# Interface substitutions in a minibinder designed against Pin1

Target, the peptidyl-prolyl cis-trans isomerase Pin1: MSSEKVRASHILIKHQGSRRKSSWKDPDGSLISATTRDDAVSQLQSLRQELLSDPASFSDLASRHSHCSSAKRGGDLGPFGRGQMQKPFEEATFALKVGEISDIVDTDSGVHIIKRTG

Starting binder, 84 residues: SEYDEEDKKMRKEEDEIMKVFEELLKLYKENKDKLSKKFRKQLEALFDEKRNQLIDPDDVGQLKKLKKVAKRFLKKLKKILKAQ

In silico complex, binder last:
Amino acid sequence: MSSEKVRASHILIKHQGSRRKSSWKDPDGSLISATTRDDAVSQLQSLRQELLSDPASFSDLASRHSHCSSAKRGGDLGPFGRGQMQKPFEEATFALKVGEISDIVDTDSGVHIIKRTG
Amino acid sequence: SEYDEEDKKMRKEEDEIMKVFEELLKLYKENKDKLSKKFRKQLEALFDEKRNQLIDPDDVGQLKKLKKVAKRFLKKLKKILKAQ
């Protein structure tokens, strides 16, 4: 039984504590380096409120706001199993029903909201 | 367009990396106690890099380098396990 895979999209907001402080949106990292974790969380809370009222907008918001290069794909990370993503991300994703959007998730990469898509 | 082509290359590398690491992780979990502490540390660092790259990838070149290193570790792990 090797069918323990999920599929997810995410929005990643980086901050001064992120393991890699650069992004396609901020190539030299000057904005990320000036962003506190609390600032990043506040930004995501605003996006999450928008998503709760219009869940179909996840792909569009990810494309515009996510610091991850998956923004080019609406935030889609494709399918993955356990052991393949950072642990807090994995645990949050496996706890979601398909179509469900997570609370804010904290990883070494930054802060995320996650939508399980499969 | 060039944007779509670059993304397509990125996704291809990500998929291939996932397959190599899936096998590597499976073998590691099943045989962890048969490996030296030094080799386990190297593998765990490699797993951390893969997790970082998949959730926040750098570029196609870095993904290709990661894949190459992972394949080398997989070969080495299989050799160690064969010798057991």
């Amino acid at each position: 039984m090797s069918s323990e895979k999920v599929r997810a999209s995410h929005i990643l907001i980086k901050h001064q504590g992120s393991r890699r402080k650069s992004s396609w949106k901020d190539p030299d990292g000057s904005l990320i380096s000036a962003t506190t974790r609390d600032d990043a969380v506040s930004q995501l809370q605003s996006l999450r409120q928008e998503l709760l009222s219009d869940p179909a907008s996840f792909s569009d918001l990810a494309s515009r706001h996510s610091h991850c290069s998956s923004a080019k794909r609406g935030g889609d990370l494709g399918p993955f199993g356990r052991g393949q993503m950072q642990k807090p991300f994995e645990e949050a994703t496996f706890a979601l029903k398909v179509g469900e959007i997570s609370d804010i998730v904290d990883t070494d990469s930054g802060v995320h909201i996650i939508k399980r898509t499969g | 367009s060039e944007y779509d082509e670059e993304d397509k290359k990125m996704r291809k590398e990500e998929d291939e990396i996932m397959k190599v690491f899936e096998e590597l992780l499976k073998l590691y979990k099943e045989n962890k106690d048969k490996l030296s502490k030094k080799f386990r540390k190297q593998l765990e660092a490699l797993f951390d890099e893969k997790r970082n790259q998949l959730i926040d990838p750098d570029d196609v070149g870095q993904l290709k380098k990661l894949k190459k290193v992972a394949k080398r570790f997989l070969k080495k792990l299989k050799k160690i396990l064969k010798a057991q």

In the starting complex, binder helix 1 ran past target Arg73, Phe80 and Lys5. Helix 2 met target Gly83–Gln86, Phe89 and His112, and the following loop faced a basic cluster of target Lys14, Arg19 and Arg20.

All structures and binding outcomes here were computed, not measured. Each variant was built on and compared with the baseline, the best design up to that point. Substitutions always refer to the binder.

## Helices 1 and 2 along target Arg73 and Gly83–Gln86

Glu14Asp/Leu25Thr likely made a poorer binder than the baseline. In helix 1, Glu14 had formed a salt bridge with target Arg73, and Leu25 had grazed target Gly83. Neither replacement kept a steady contact, and aspartate, one methylene shorter, may have been unable to reach the arginine.

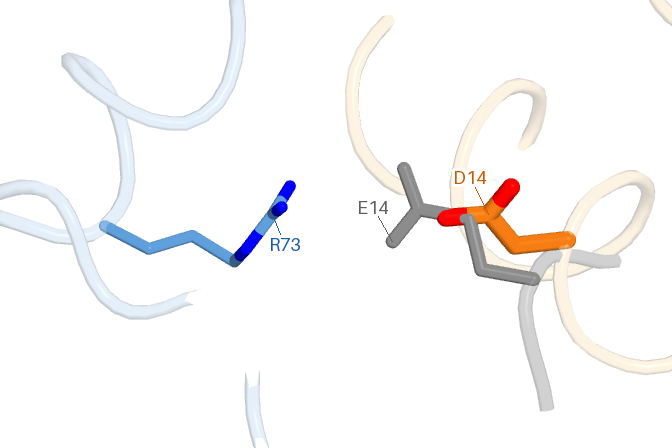
Glu14Asp near target Arg73, with the old side chain in gray, the new one in orange and target residues in blue. Only one of the repeated predictions is pictured each time, with dashes for its possible hydrogen bonds; the description keeps to bonds found in a majority of the models.

Arg11Ser/Arg51Val was expected to bind far more weakly. Arg11 had rested on target Arg73 despite their like charges. In helix 2, Arg51 had hydrogen-bonded to the target Gly83 backbone and lain against Met85 and Gln86. Valine's side chain cannot donate that bond, but the complex could not be modelled reliably, leaving the cause uncertain.

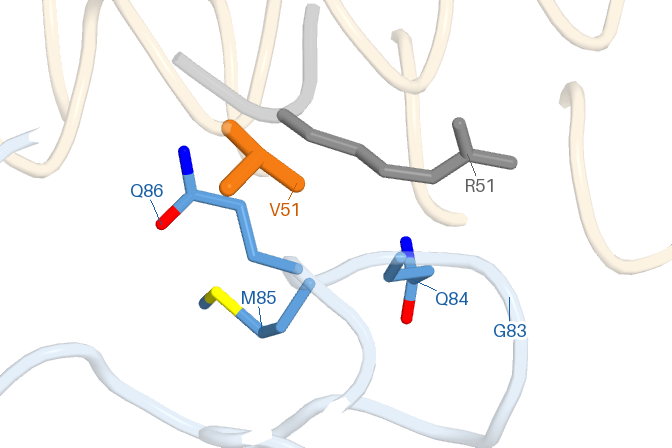
Arg51Val beside target Gly83, Gln84, Met85 and Gln86.

Our model estimated that Tyr3Met/Glu22Leu diminished binding. In helix 1, Met3 gained a contact with target Lys72, while position 22 exchanged a salt bridge to target Lys5 for packing on Gln84. Binder Arg51 also reached that glutamine. The added packing evidently brought no net benefit.

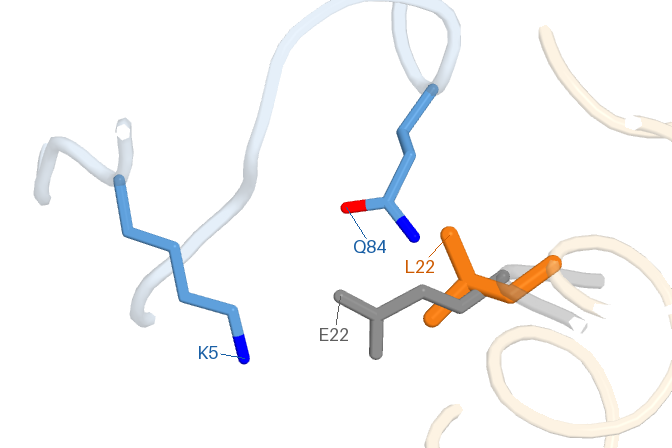
Glu22Leu with target Lys5 and Gln84.

For Met10Ile/Met18Leu, predicted binding was lower. Position 10 remained marginal, brushing target Ser69 and Arg73. Further along helix 1, Met18 had packed against target Phe80 and Gln84, whereas Leu18 only skimmed Gln84, suggesting that the shorter, branched side chain fitted this surface less well.

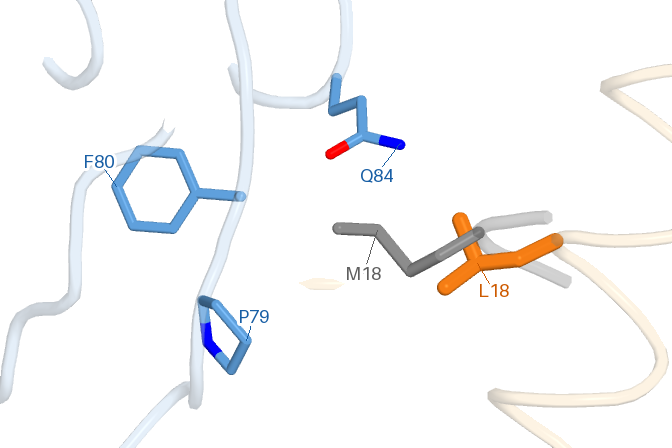
Met18Leu near target Pro79, Phe80 and Gln84.

The Met10Ile/Arg51His variant was likely a much looser binder, and no dependable bound arrangement emerged. Met10 had contributed little direct contact, so suspicion fell on Arg51, whose reach to the target Gly83 backbone histidine would struggle to match.

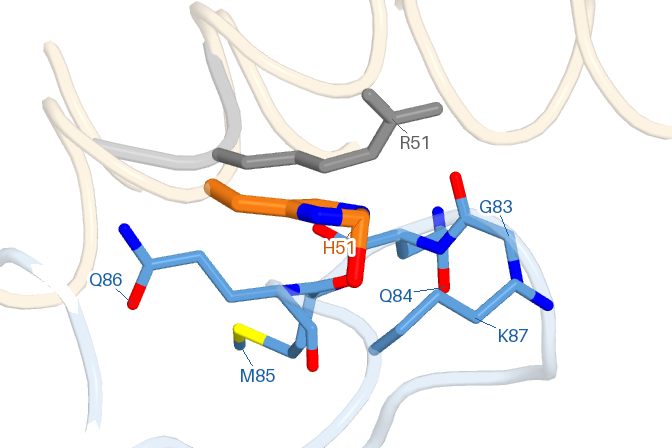
Arg51His alongside target Gly83 to Lys87.

## The loop at the target's basic cluster and the flanking helices

With Lys50Asp/Asp56Glu, predicted affinity fell sharply. Lys50 in helix 2 had hydrogen-bonded to the backbone of target Gly83 and Gln84. Asp56 in the loop had formed salt bridges with target Lys14, Arg19 and Arg20 and touched Leu12. Aspartate might be repelled by backbone carbonyls, and glutamate might fit the cluster poorly, but the binder's placement was too uncertain to tell.

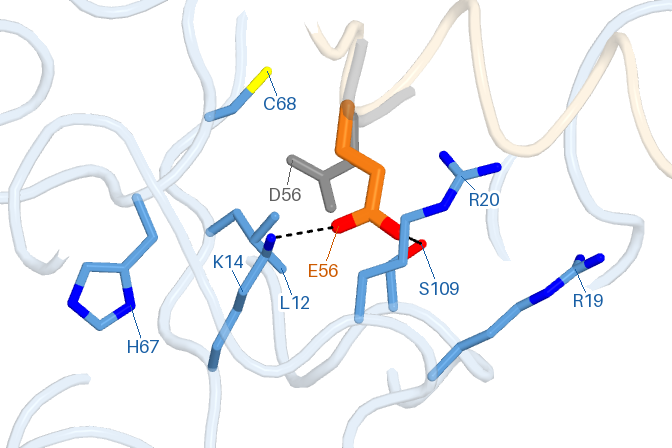
Asp56Glu among target Leu12, Lys14, Arg19 and Arg20.

Asp7Trp/Arg11Ala likely gave a weaker binder than the baseline. Trp7 lay against target Lys72 and Arg73 but lacked the aspartate's salt bridge to Arg73, and Ala11 made no lasting contact. Elsewhere some packing was gained, while binder Ile55 left target His112 and binder Asp56 left target Leu12. Removing a like charge at position 11 did not appear to offset these losses.

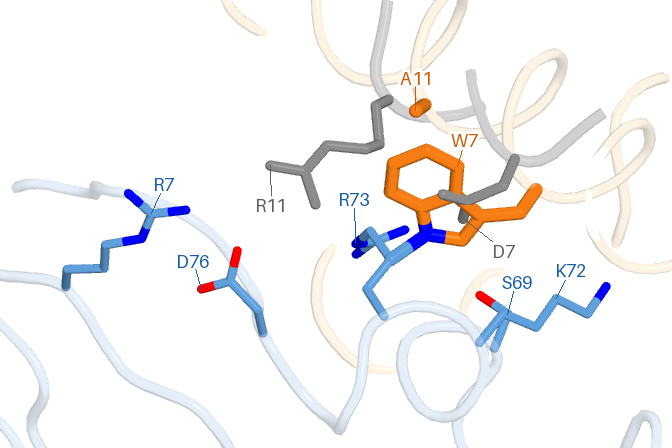
Asp7Trp/Arg11Ala near target Arg7, Lys72 and Arg73.

The Lys9Glu/Met18Arg variant was expected to bind more tightly. Position 9 had no steady target contact before or after. Arg18 kept the methionine's packing on target Gln84 and added hydrogen bonds to the backbone of target Leu77 and Pro79, while binder Arg51 and Ile55 gained packing on target Gln84 and Met85, respectively. A long side chain ending in hydrogen-bond donors plausibly suited the exposed carbonyls, although its effect was not isolated. Both substitutions were carried forward.

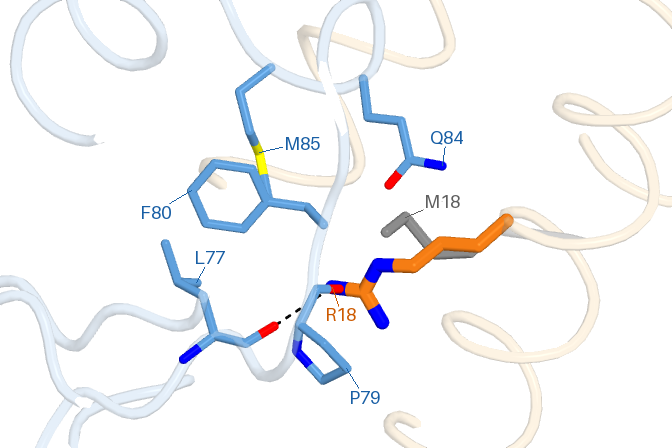
Met18Arg with target Leu77, Pro79, Phe80 and Gln84.

Our model estimated that Lys50Met/Gln62Glu boosted binding greatly. Met50 gave up the lysine's contacts with target Gly83 and Gln84, and position 62 in helix 3 made no steady contact either way. The gains lay in helix 1: the Arg18 backbone hydrogen-bonded to target Gln84, Phe21 packed on that residue, and Leu25 met target Gly83. Removing the lysine may have let this helix settle closer, and both substitutions reduced positive net charge opposite a basic site. Both entered the baseline.

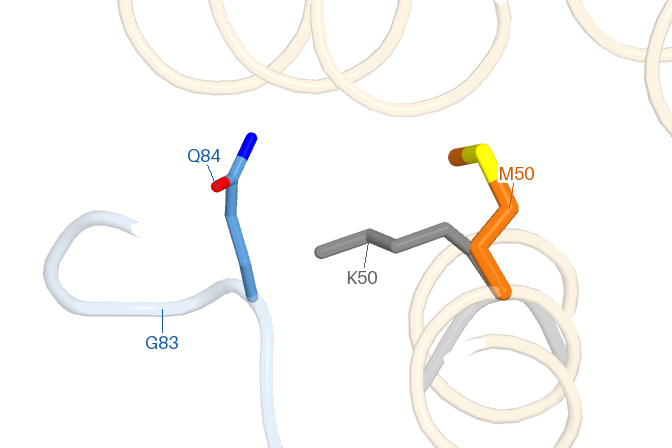
Lys50Met beside target Gly83 and Gln84.

## Helix 2 and the loop around target Gln86, Phe89 and Arg19

For Tyr3Arg/Ile55Glu, predicted binding was about the same, and the baseline was kept. Ile55 had packed on target Met85, Gln86, Phe89 and His112. Glu55 retained the Phe89 and His112 packing and hydrogen-bonded to target Thr107, Ser109 and His112, while binder Asp48 engaged target Gln86. Arg3 lay against the like-charged target Lys72. The new polar bonds may only have repaid the lost packing and the cost of partly burying a carboxylate.

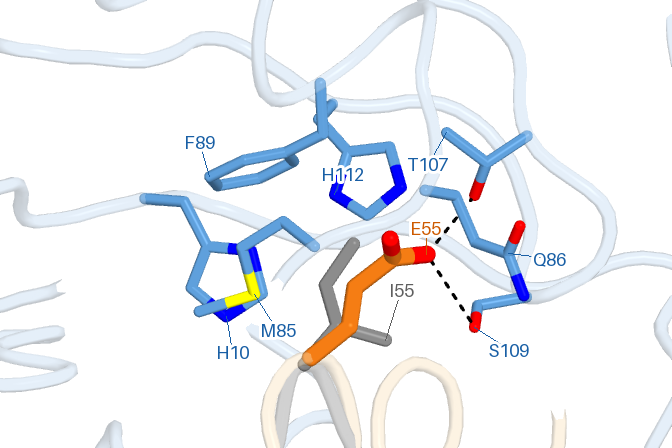
Ile55Glu among target Phe89, Thr107, Ser109 and His112.

The Phe21Tyr/Arg51Ser variant was likely a looser binder. Tyr21 stayed on target Gln84 and added a hydrogen bond to the Gly83 backbone. Ser51 lost the arginine's bond to target Gly83 and its packing on Gln84, but bonded to the Gln84 backbone and still touched Met85. A small polar residue apparently replaced only part of what arginine supplied.

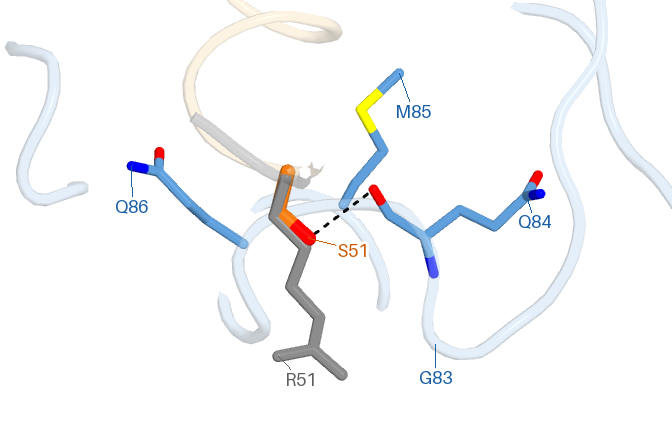
Arg51Ser beside target Gly83, Gln84 and Met85.

Asn52Thr/Ile55Met brought a large drop in predicted affinity. Asn52 had linked two target segments, hydrogen-bonding to Gln86 and, through its backbone, to Arg19. Thr52 bonded only to Arg19, and binder Asp56 lost its salt bridge and backbone bond to that arginine. Met55 kept most of the isoleucine's packing, exchanging target Met85 for Thr107, so the disturbed polar network seemed the likelier cause.

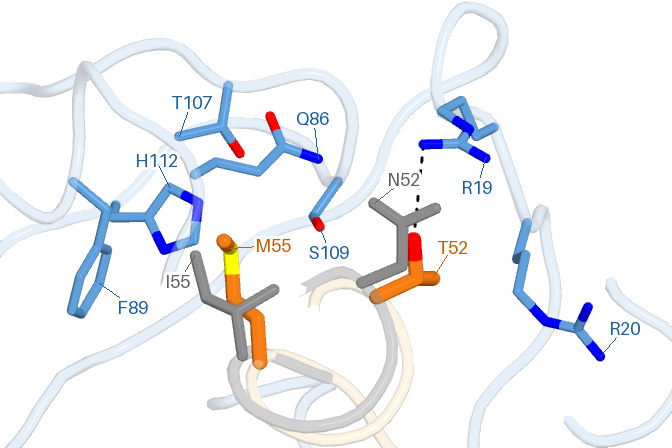
Ile55Met and Asn52Thr with target Arg19, Gln86, Phe89 and His112.

Arg18Trp/Asp56Glu likely produced a poorer binder than the baseline. Trp18 packed on target Phe80, Gln84 and Met85 but lost the hydrogen bonds to Leu77, Pro79 and Gln84, and binder Leu54 lost contact with target Met85. Glu56 preserved the salt bridges to the basic cluster and also touched target Cys68. This pointed toward position 18, where bulk apparently could not replace hydrogen bonding, without clearing Glu56.

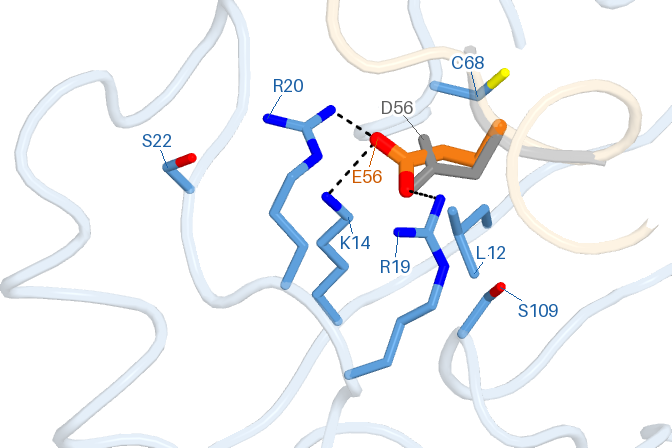
Asp56Glu with target Lys14, Arg19, Arg20 and Cys68.

## Charged and polar contacts from helix 1 to the loop

Tyr3Lys/Arg11His was expected to bind about as tightly as the baseline and was not adopted. Lys3, like tyrosine, only grazed target Lys72, which gained a salt bridge from binder Asp4. His11 relieved the like-charge proximity to target Arg7 and Arg73 but lost most of the packing on Arg73, and these effects may have cancelled.

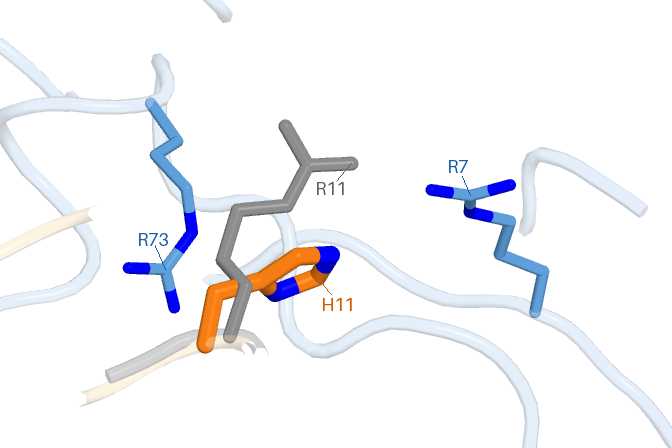
Arg11His near target Arg7 and Arg73.

Our model estimated that Glu14His/Phe21Tyr greatly diminished binding. His14 lost the salt bridge to target Arg73 and merely brushed Leu77. Tyr21 again bonded to the target Gly83 backbone, but binder Arg51 no longer did, and binder Arg18 and Asn52 lost their backbone bonds to target Gln84 and Arg19, respectively. New contacts from binder Glu22 and Glu49 did not compensate. Both the missing acid and competition for Gly83 may have contributed.

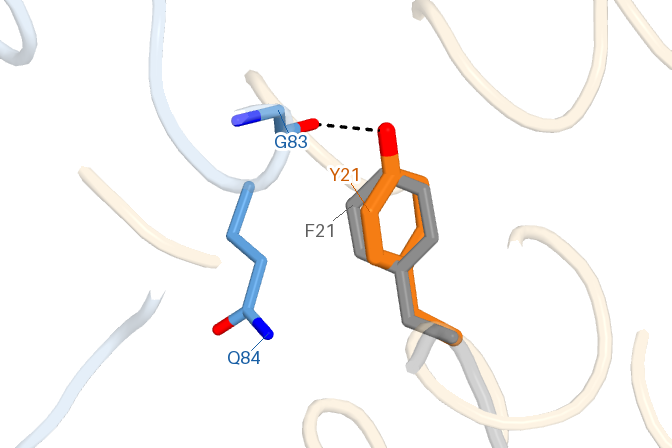
Phe21Tyr beside target Gly83 and Gln84.

For Glu14Gln/Asp56Tyr, predicted binding was far lower, and the model found no trustworthy placement for the binder. The pair removed the carboxylates facing target Arg73 and the Lys14/Arg19/Arg20 cluster. Neither neutral replacement could form salt bridges, and tyrosine may also have crowded the cluster.

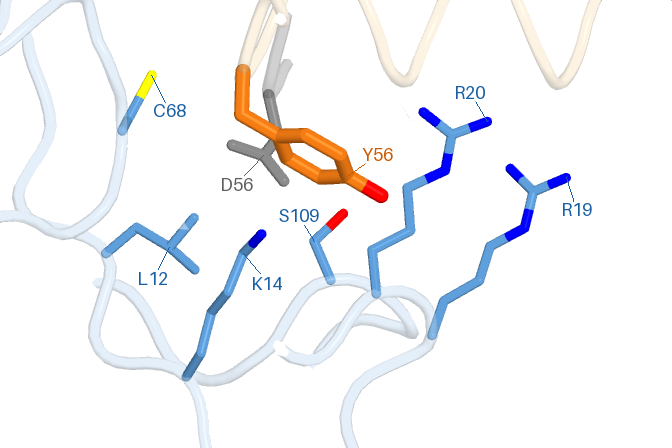
Asp56Tyr among target Leu12, Lys14, Arg19 and Arg20.

The Asp7Glu/Glu22Arg variant was likely on par with the baseline, which was retained. Glu7 kept the salt bridge to target Arg73 and added packing on Lys72. Arg22 replaced the salt bridge to target Lys5 with a like-charge approach, and binder Asp56 lost its salt bridge to target Arg19 but gained a backbone bond to Arg20. The Lys5 pairing therefore seemed dispensable, unless Glu7 masked its loss.

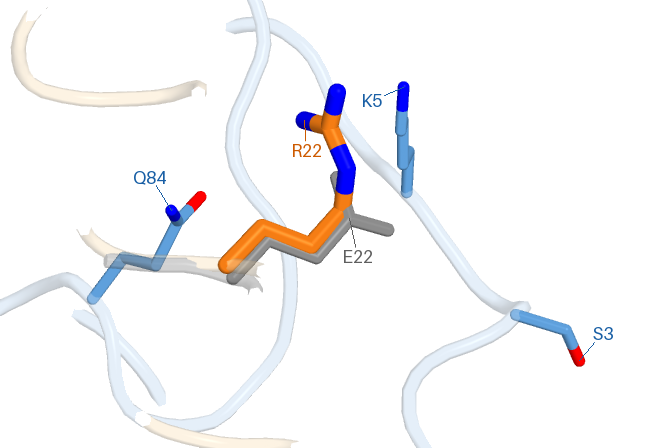
Glu22Arg near target Ser3, Lys5 and Gln84.

With Asn52Val/Ile55Leu, predicted affinity decreased steeply, and the bound geometry could not be established. Valine lacks the amide through which Asn52 had bonded to target Gln86, and leucine might sit differently against target Phe89 and His112. As with Asn52Thr/Ile55Met, the two positions could not be separated.

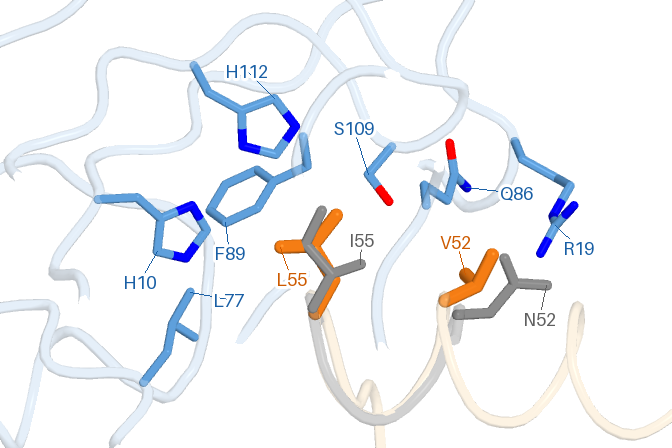
Ile55Leu and Asn52Val with target Arg19, Gln86, Phe89 and His112.

## The complete interface

The best design overall carried Lys9Glu/Met18Arg/Lys50Met/Gln62Glu. It was predicted to bind far better than the starting binder, with a confidently modelled interface.

Final binder: SEYDEEDKEMRKEEDEIRKVFEELLKLYKENKDKLSKKFRKQLEALFDEMRNQLIDPDDVGELKKLKKVAKRFLKKLKKILKAQ

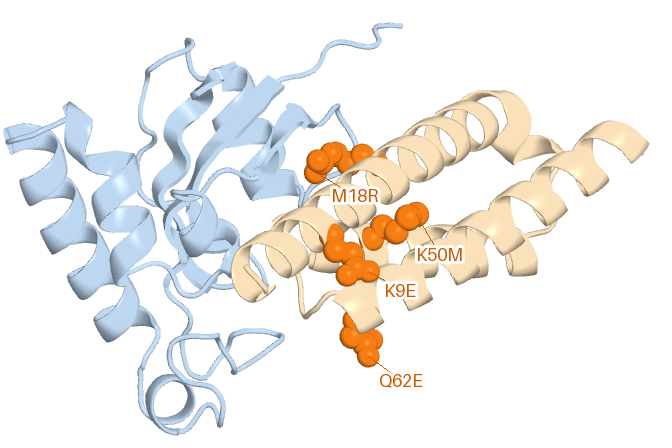
The final complex, with the target in pale blue, the binder in pale orange and side chains that differ from the start as orange spheres.

Because substitutions came in pairs, preferences at single positions remain inferences. The predictions favor acidic side chains opposite the target's basic patches: Asp56, supported by Asp58, at the Lys14/Arg19/Arg20 cluster, and Glu14 with an acid at position 7 beside target Arg73. They also favor long hydrogen-bond donors facing the target backbone, with Arg18 at Leu77 and Pro79 and Arg51 at Gly83.

Binder Asn52 appeared suited to linking target Arg19 and Gln86. Nonpolar Phe21, Leu25 and Leu54 covered target Gly83–Met85, and methionine at position 50 was preferred to lysine in the pair tested. Position 55 packed against target Phe89 and His112 as isoleucine, although a hydrogen-bonding glutamate was tolerated. Positions 3, 11 and 22 accepted some polar or charged alternatives without predicted gain.

The predictions argue against shortening or neutralizing Glu14, replacing Arg51 or Asn52, and placing a bulky neutral residue at position 56. Leucine or tryptophan at position 18, tyrosine at 21 and aspartate at 50 likewise appeared only in variants predicted to bind more weakly.